Designing a nanobody against a Thermomonospora Lrp/AsnC regulator

The target is an Lrp/AsnC family leucine-responsive transcriptional regulator from Thermomonospora.

Target sequence: MRAQIAVVDPAAAGRPLTMIVTVEIDRRGPQDPAALDRWLAAEPAVQQAWQVAGDADYTLVATARDAAGYRAFLRRLVAENPAVVRCRSGMVLETVKRGLAVPVEDD

Starting nanobody, numbered sequentially along the chain: QVQLQESGGGLVQPGGSLRLSCAASGSGFIVDYMGWYRQAPGKQREPVAISFSDGSTRYAEPVKGRFTISRDNAQNKVYLQMNSLKPEDTAVYYCWLFGESDWRASWGQGTQVTVSS

Modelled complex:
Amino acid sequence: MRAQIAVVDPAAAGRPLTMIVTVEIDRRGPQDPAALDRWLAAEPAVQQAWQVAGDADYTLVATARDAAGYRAFLRRLVAENPAVVRCRSGMVLETVKRGLAVPVEDD
Amino acid sequence: QVQLQESGGGLVQPGGSLRLSCAASGSGFIVDYMGWYRQAPGKQREPVAISFSDGSTRYAEPVKGRFTISRDNAQNKVYLQMNSLKPEDTAVYYCWLFGESDWRASWGQGTQVTVSS
């Protein structure tokens, strides 16, 4: 077991807006790739972040109070991380499943 | 896609001034974010001055009071007036545009600014 954490409903914490964000970066540019990783790890609006294979380079789960809060987050992301070349946003309309549990294999 | 072309860089003595210019073609500027970033040798590219679509501006602390960003929407240009230049300002300066409607970045090729005696 790596940690015990409370799983809080984002709406109850005053952050009812959840966004799925995809981020494309310029991998051939001069930026240290680790800089974006550190930024994402430290950013409170980012609940989860992964480097992914495919057309995008990162997938994020971000929370915000409202649309204005989400725009402010995007402004910080793109202004402070010049490696970012594009973002796409998907608003979560309904949470079907949200958790950290993984199945444990038995013999 | 927006194309960006910088000009106005060069060699200048400490305390001098330069005015950078960036011409954009393609999308309109009225709703897009525009700015200037810089990169010194061995350093990460960093924001210098940004003009947001609502007319607000942001400056990096080392340049506040010395640099001024401005826009000419009729000519699709953005400018960076750099006064009281210091050796620490030596870098390649890049014009940057971020499309608010499509959330896509565009970068210029950069213009060298060297501040040296």

Every structure and binding effect described here is computed, not measured.

The first variant combines Val31Ala in the binder's CDR1 with Phe98Trp in CDR3, and brings a large predicted gain. The starting nanobody cannot be placed reliably on the target, but now Trp98 lies against target Val78 and the stretch from Val84 to Cys87. Ala31 makes no lasting contact. The broad indole ring plausibly anchors the binder on this largely nonpolar patch, although the two replacements are not tested separately. Both are carried into the running best.

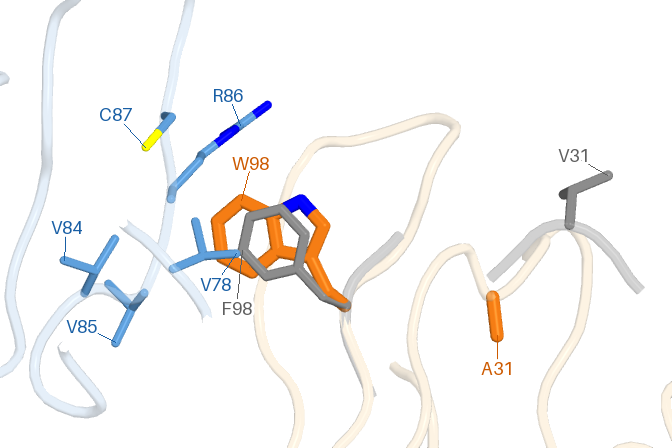
Phe98Trp and Val31Ala with target Val78 and Val84 to Cys87; old side chains are gray, new ones orange and target residues blue. Throughout, dashed lines are the polar contacts of just the one model drawn; the text goes by what most predictions agree on, which may be fewer bonds.

With Trp103Gly in CDR3, predicted affinity rises sharply. The tryptophan rests on target Leu74 and forms a backbone hydrogen bond with Cys87. Glycine gives up the packing but keeps the bond, and new hydrogen bonds join binder Gln44 to target Gln31 and binder Ser53 to target Arg71. Removing the bulk may let the whole binder settle more closely. This variant becomes the running best.

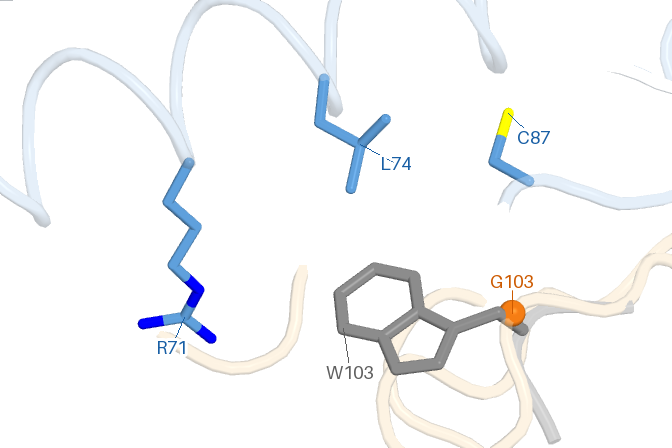
Trp103Gly with target Arg71, Leu74 and Cys87.

Tyr33Arg in CDR1 and Phe52Leu in CDR2 are together predicted to destabilize the complex greatly. In the running best, both aromatic rings lie against Arg75 on the target's helix, and Tyr33 also reaches Val78. The variant has no dependable placement. Losing two rings while bringing a positive charge toward Arg75 is a likely cause, and neither replacement is kept.

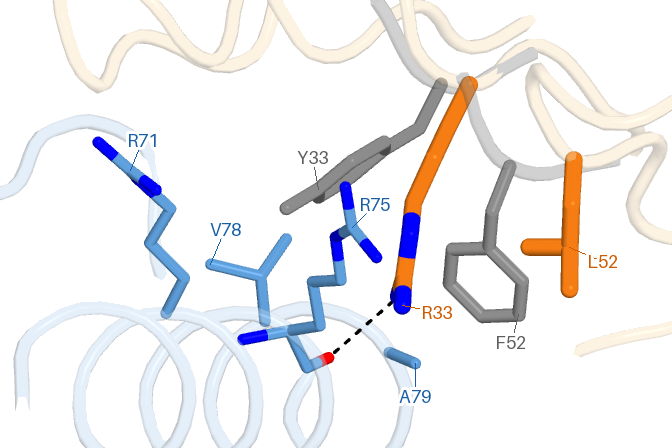
Tyr33Arg and Phe52Leu with target Arg71, Arg75, Val78 and Ala79.

A variant with Ile30Ala and Tyr33Trp in CDR1 and Asp102Thr in CDR3 ranks better. Trp33 covers target Arg75 and Val78 as the tyrosine does, perhaps more fully with its larger ring. Binder position 30 has no regular contact either way, and position 102 only grazes target Arg86 and Cys87. The contacts do not single out a cause, and all three replacements enter the running best.

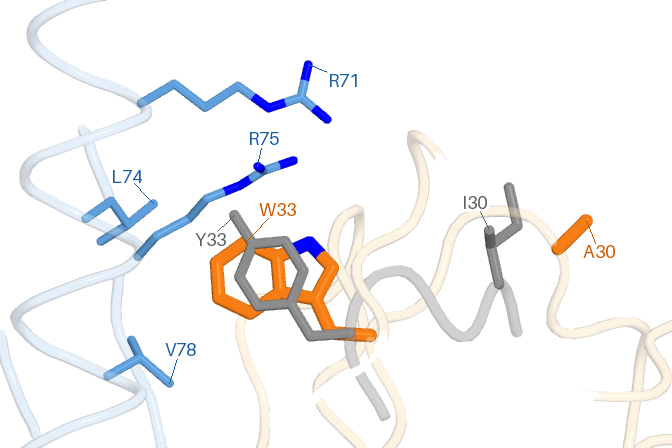
Tyr33Trp and Ile30Ala with target Arg71, Leu74, Arg75 and Val78.

Arg58Leu in CDR2 leaves computed binding about level. The arginine lies against target Glu80 and forms a salt bridge with it, whereas leucine makes no steady contact. The bridge apparently adds little, as is common when water competes for both charges. The running best keeps Arg58.

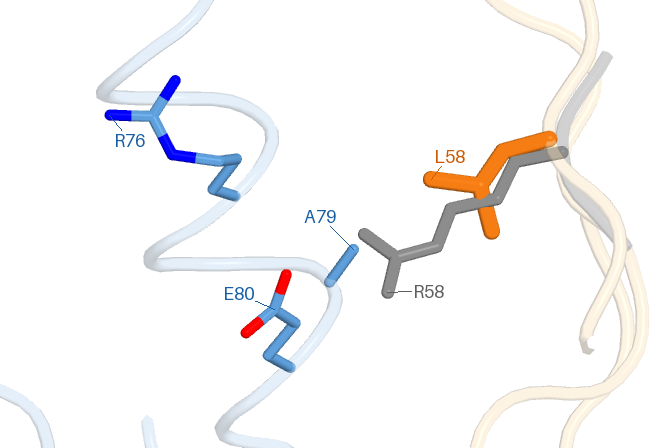
Arg58Leu with target Arg76, Ala79 and Glu80.

Combining Ser53Gly and Arg58Ser in CDR2 with Ala105Lys in CDR3 gives a large predicted loss. The first two remove the hydrogen bond to target Arg71 and the bridge to Glu80. Lys105 keeps alanine's packing and backbone bond with target Val85, and adds hydrogen bonds to the backbone of Val78, Asn81 and Val84. Binder Tyr37 gains contact with target Ala79, but Trp98 leaves target Val84 and Val85, and binder Arg45 loses its backbone bond to target Gln31. The long lysine may crowd Trp98 at a cost that its new bonds cannot repay.

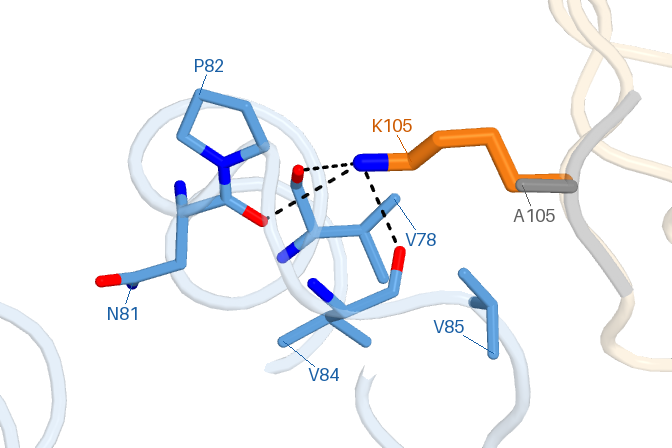
Ala105Lys with target Val78, Asn81, Pro82, Val84 and Val85.

When Arg58Leu is paired with Ser101Asn in CDR3, predicted affinity hardly moves. The bridge to target Glu80 disappears again, and neither serine nor asparagine at binder position 101 engages the target steadily. Both positions seem tolerant, and the running best stands.

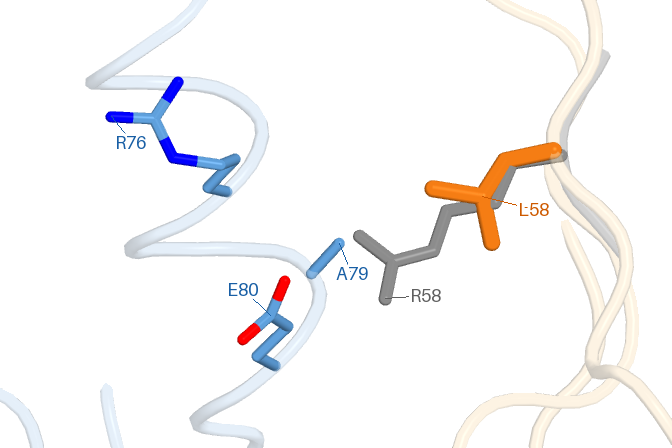
Arg58Leu with target Arg76, Ala79 and Glu80.

Ser56Asp in CDR2 with Ala105Val in CDR3 sends computed binding far down. Asp56 turns a hydrogen bond with target Arg75 into a salt bridge, and Val105 retains alanine's contacts with target Val85. Yet Trp98 again parts from target Val84 and Val85, and binder Arg45 from target Gln31. Seeing the same losses with lysine and valine suggests that extra bulk at 105 disturbs the neighboring fit.

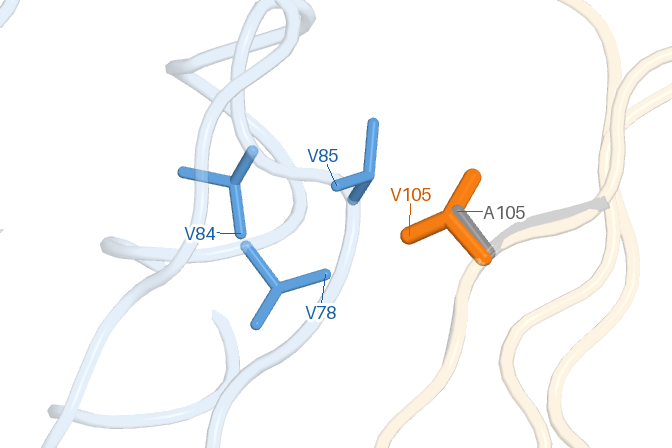
Ala105Val with target Val78, Val84 and Val85.

Three CDR2 replacements, Phe52Asp, Ser56Asn and Arg58Tyr, rank far worse as a group. Asp52 stays against target Arg75 and adds a salt bridge, while binder Asp54 gains one with Arg71. However, Asn56 loses the hydrogen bond to Arg75, Tyr58 loses Glu80, and Trp98 slips off target Val85. The new charge pairs may be poor substitutes for a ring lying along the arginine.

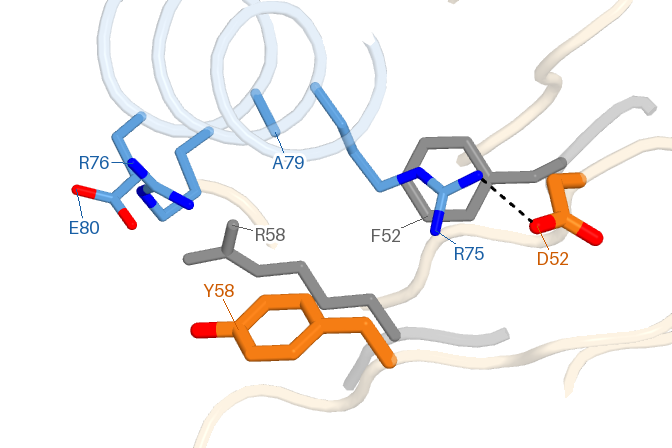
Arg58Tyr and Phe52Asp with target Arg75, Arg76, Ala79 and Glu80.

Phe52Leu and Asp54Glu in CDR2, with Thr102Phe in CDR3, are predicted to destabilize the complex substantially. Leu52 still meets target Arg75, but Glu54 does not reproduce aspartate's salt bridge to it, despite having the same charge. Binder Ser56 and Arg58 also lose their partners, while Phe102, like threonine, only brushes target Arg86 and Cys87. The fit of CDR2 probably depends on side-chain length and shape as well as charge.

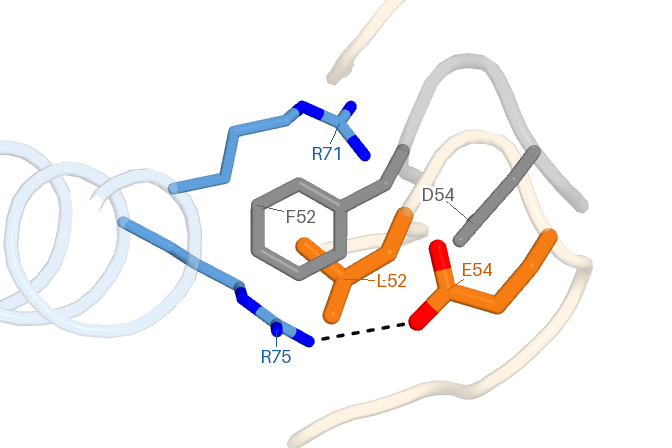
Phe52Leu and Asp54Glu with target Arg71 and Arg75.

Predicted affinity falls with Ile50Val in CDR2 and Arg104Tyr in CDR3. The shorter valine keeps only a faint touch on target Ala79, where isoleucine sits firmly. Arg104 lies against target Arg86, close to the like charges of both Arg86 and Arg88; tyrosine keeps the packing, removes the charge and adds a hydrogen bond to Arg86. That looks favorable, so the thinner contact at 50 may be responsible, though it is not isolated.

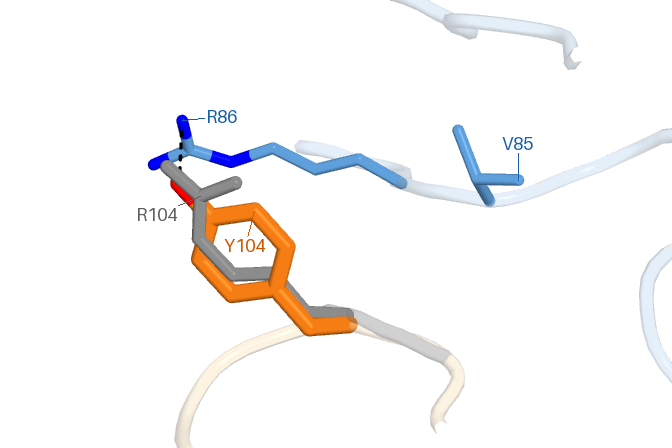
Arg104Tyr with target Val85 and Arg86.

Trp33Asp in CDR1 plus Arg104Trp in CDR3 produces a steep predicted loss. Asp33 trades the ring's packing against target Arg75 and Val78 for a salt bridge to Arg75, and Trp104 lies on target Val85 and Arg86. Trp98 gains target Leu74 but loses Val84, and the binder's Ser56 and Arg58 lose their hydrogen bond and packing, respectively. An aspartate presumably cannot cover the helix as a ring does.

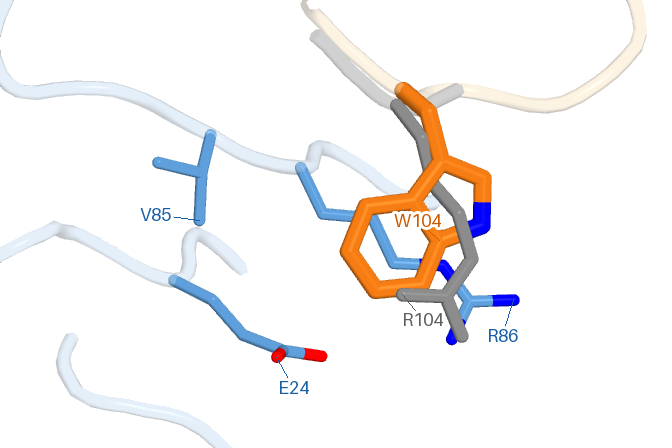
Arg104Trp with target Glu24, Val85 and Arg86.

On its own, Ala105Phe in CDR3 ranks far worse. Alanine fits against target Val85 and shares a backbone hydrogen bond with it, but with phenylalanine the binder has no credible docked position. This single replacement supports the inference from lysine and valine that there is little room here.

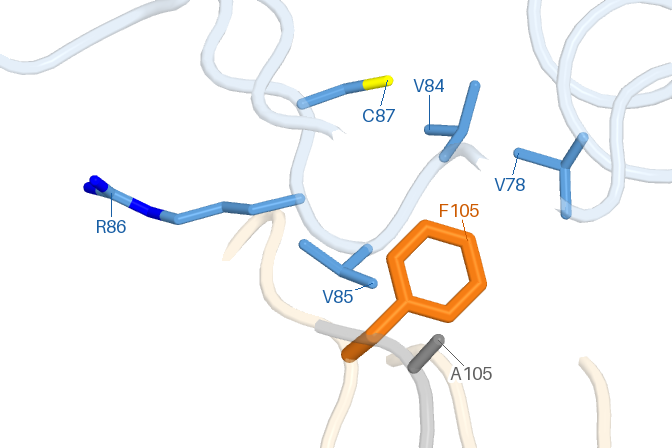
Ala105Phe with target Val78 and Val84 to Cys87.

Phe52Tyr, Ser56Tyr and Arg58Asn, all in CDR2, give essentially no predicted change. Tyr52 lies on target Arg75 just as phenylalanine does. Tyr56 only skims Arg75 in place of serine's hydrogen bond, and Asn58 lets go of target Glu80. With a ring retained at 52, those two polar contacts appear dispensable. The running best is unchanged.

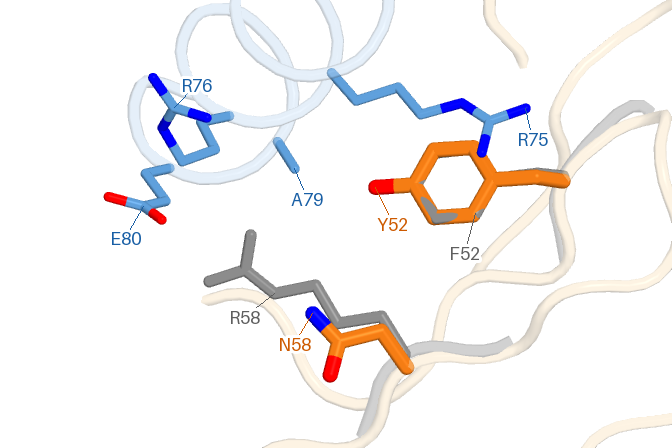
Arg58Asn and Phe52Tyr with target Arg75, Arg76, Ala79 and Glu80.

Computed binding goes down heavily for Trp33Ile in CDR1 combined with Trp98Ile and Arg104Gln in CDR3. No reliable arrangement of the complex remains. The variant removes both tryptophans that flank target Val78, along with the arginine resting on Arg86. Isoleucine is hydrophobic too, but probably lacks the breadth to replace these rings.

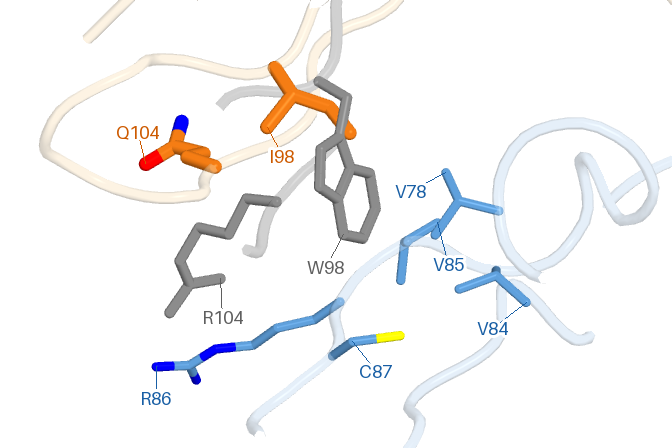
Trp98Ile and Arg104Gln, laid onto the earlier design's pose, with target Val78 and Val84 to Cys87.

The CDR3 replacements Glu100Asp, Thr102Val and Ala105Asp are predicted to destabilize the complex severely. In the running best, Glu100 forms a salt bridge with target Arg71, Thr102 is peripheral and Ala105 sits against target Val85; the variant cannot be positioned with confidence. A shorter acid at 100 may miss its partner, and aspartate at 105 would bring charge into a tight, nonpolar site.

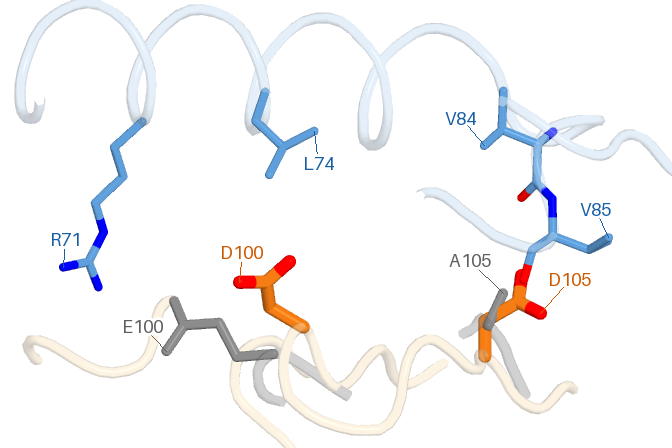
Ala105Asp and Glu100Asp, laid onto the earlier design's pose, with target Arg71, Leu74, Val84 and Val85.

With Phe52Gly and Asp54Asn in CDR2 and Arg104Glu in CDR3, predicted affinity falls a long way. Glu104 replaces like-charge proximity with a salt bridge to target Arg86, but Gly52 scarcely reaches target Arg75, and Asn54 offers it only a hydrogen bond. Binder Asp32 and Trp33 form new bonds to Arg75, while Trp33 leaves target Val78 and framework residues Tyr37 and Gln44 lose hydrogen bonds. The binder seems to shift, perhaps to fill the space left by the ring.

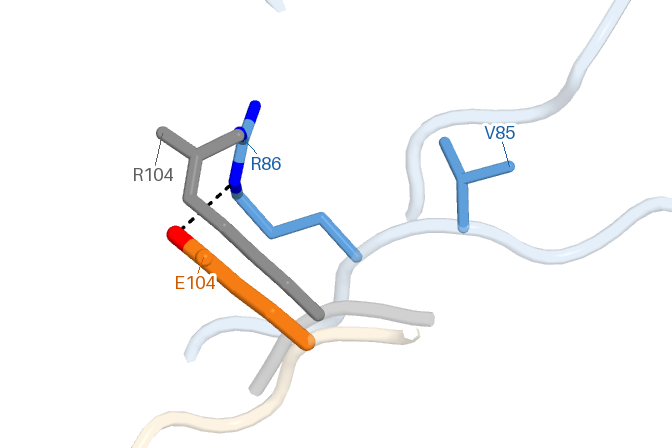
Arg104Glu with target Val85 and Arg86.

Glu100Arg with Arg104Asn, both in CDR3, ranks much worse, and the binder's placement becomes uncertain. Arg100 puts a positive charge where glutamate pairs with target Arg71, and Asn104 shortens the side chain that rests on Arg86. Repulsion at 100 is a reasonable explanation, though the pair cannot be separated.

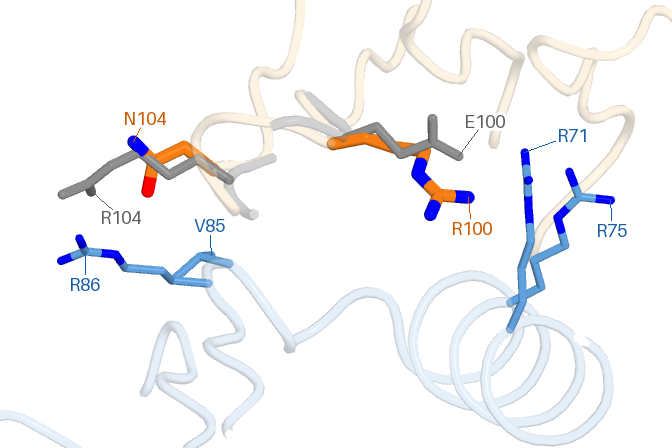
Arg104Asn and Glu100Arg, laid onto the earlier design's pose, with target Arg71, Arg75, Val85 and Arg86.

The best design overall carries Ile30Ala, Val31Ala, Tyr33Trp, Phe98Trp, Asp102Thr and Trp103Gly. It ranks far better than the start and has a confidently predicted interface.

Final sequence: QVQLQESGGGLVQPGGSLRLSCAASGSGFAADWMGWYRQAPGKQREPVAISFSDGSTRYAEPVKGRFTISRDNAQNKVYLQMNSLKPEDTAVYYCWLWGESTGRASWGQGTQVTVSS

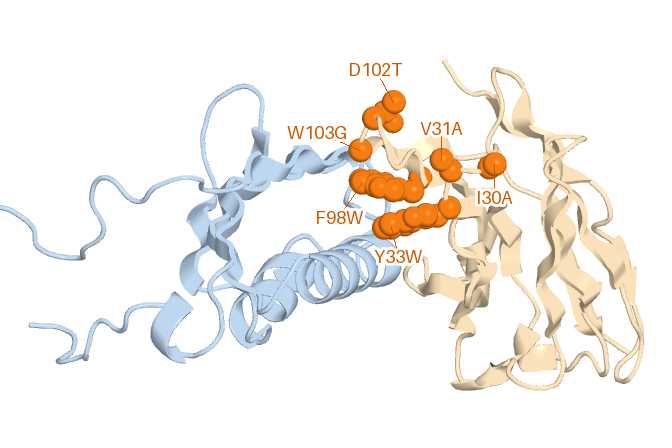
The whole final complex, with the target pale blue, the binder pale orange and side chains that differ from the start as orange spheres.

The predictions favor broad aromatic side chains on this target: binder Trp98 across Val78 and Val84 to Cys87, Trp33 over Arg75 and Val78, and phenylalanine or tyrosine at 52 along Arg75. They also favor small residues where CDR3 pairs with the target's strand, with Gly103 bonded to the Cys87 backbone and Ala105 to that of Val85. Binder Asp54 and Glu100 complement target Arg75 and Arg71, and Ile50 covers Ala79, although these are changed only in combinations. Framework residues extend the interface to target Pro30 to Asp32 and Pro82.

Binder positions 58 and 101 appear flexible in what they accept. The predictions argue against enlarging 105, restoring bulk at 103, or trading the rings for smaller or charged residues, even when a salt bridge results. No variant that removes Arg104 ranks better, despite its positive neighbors on the target, but each also carries other replacements, so that position remains an open question.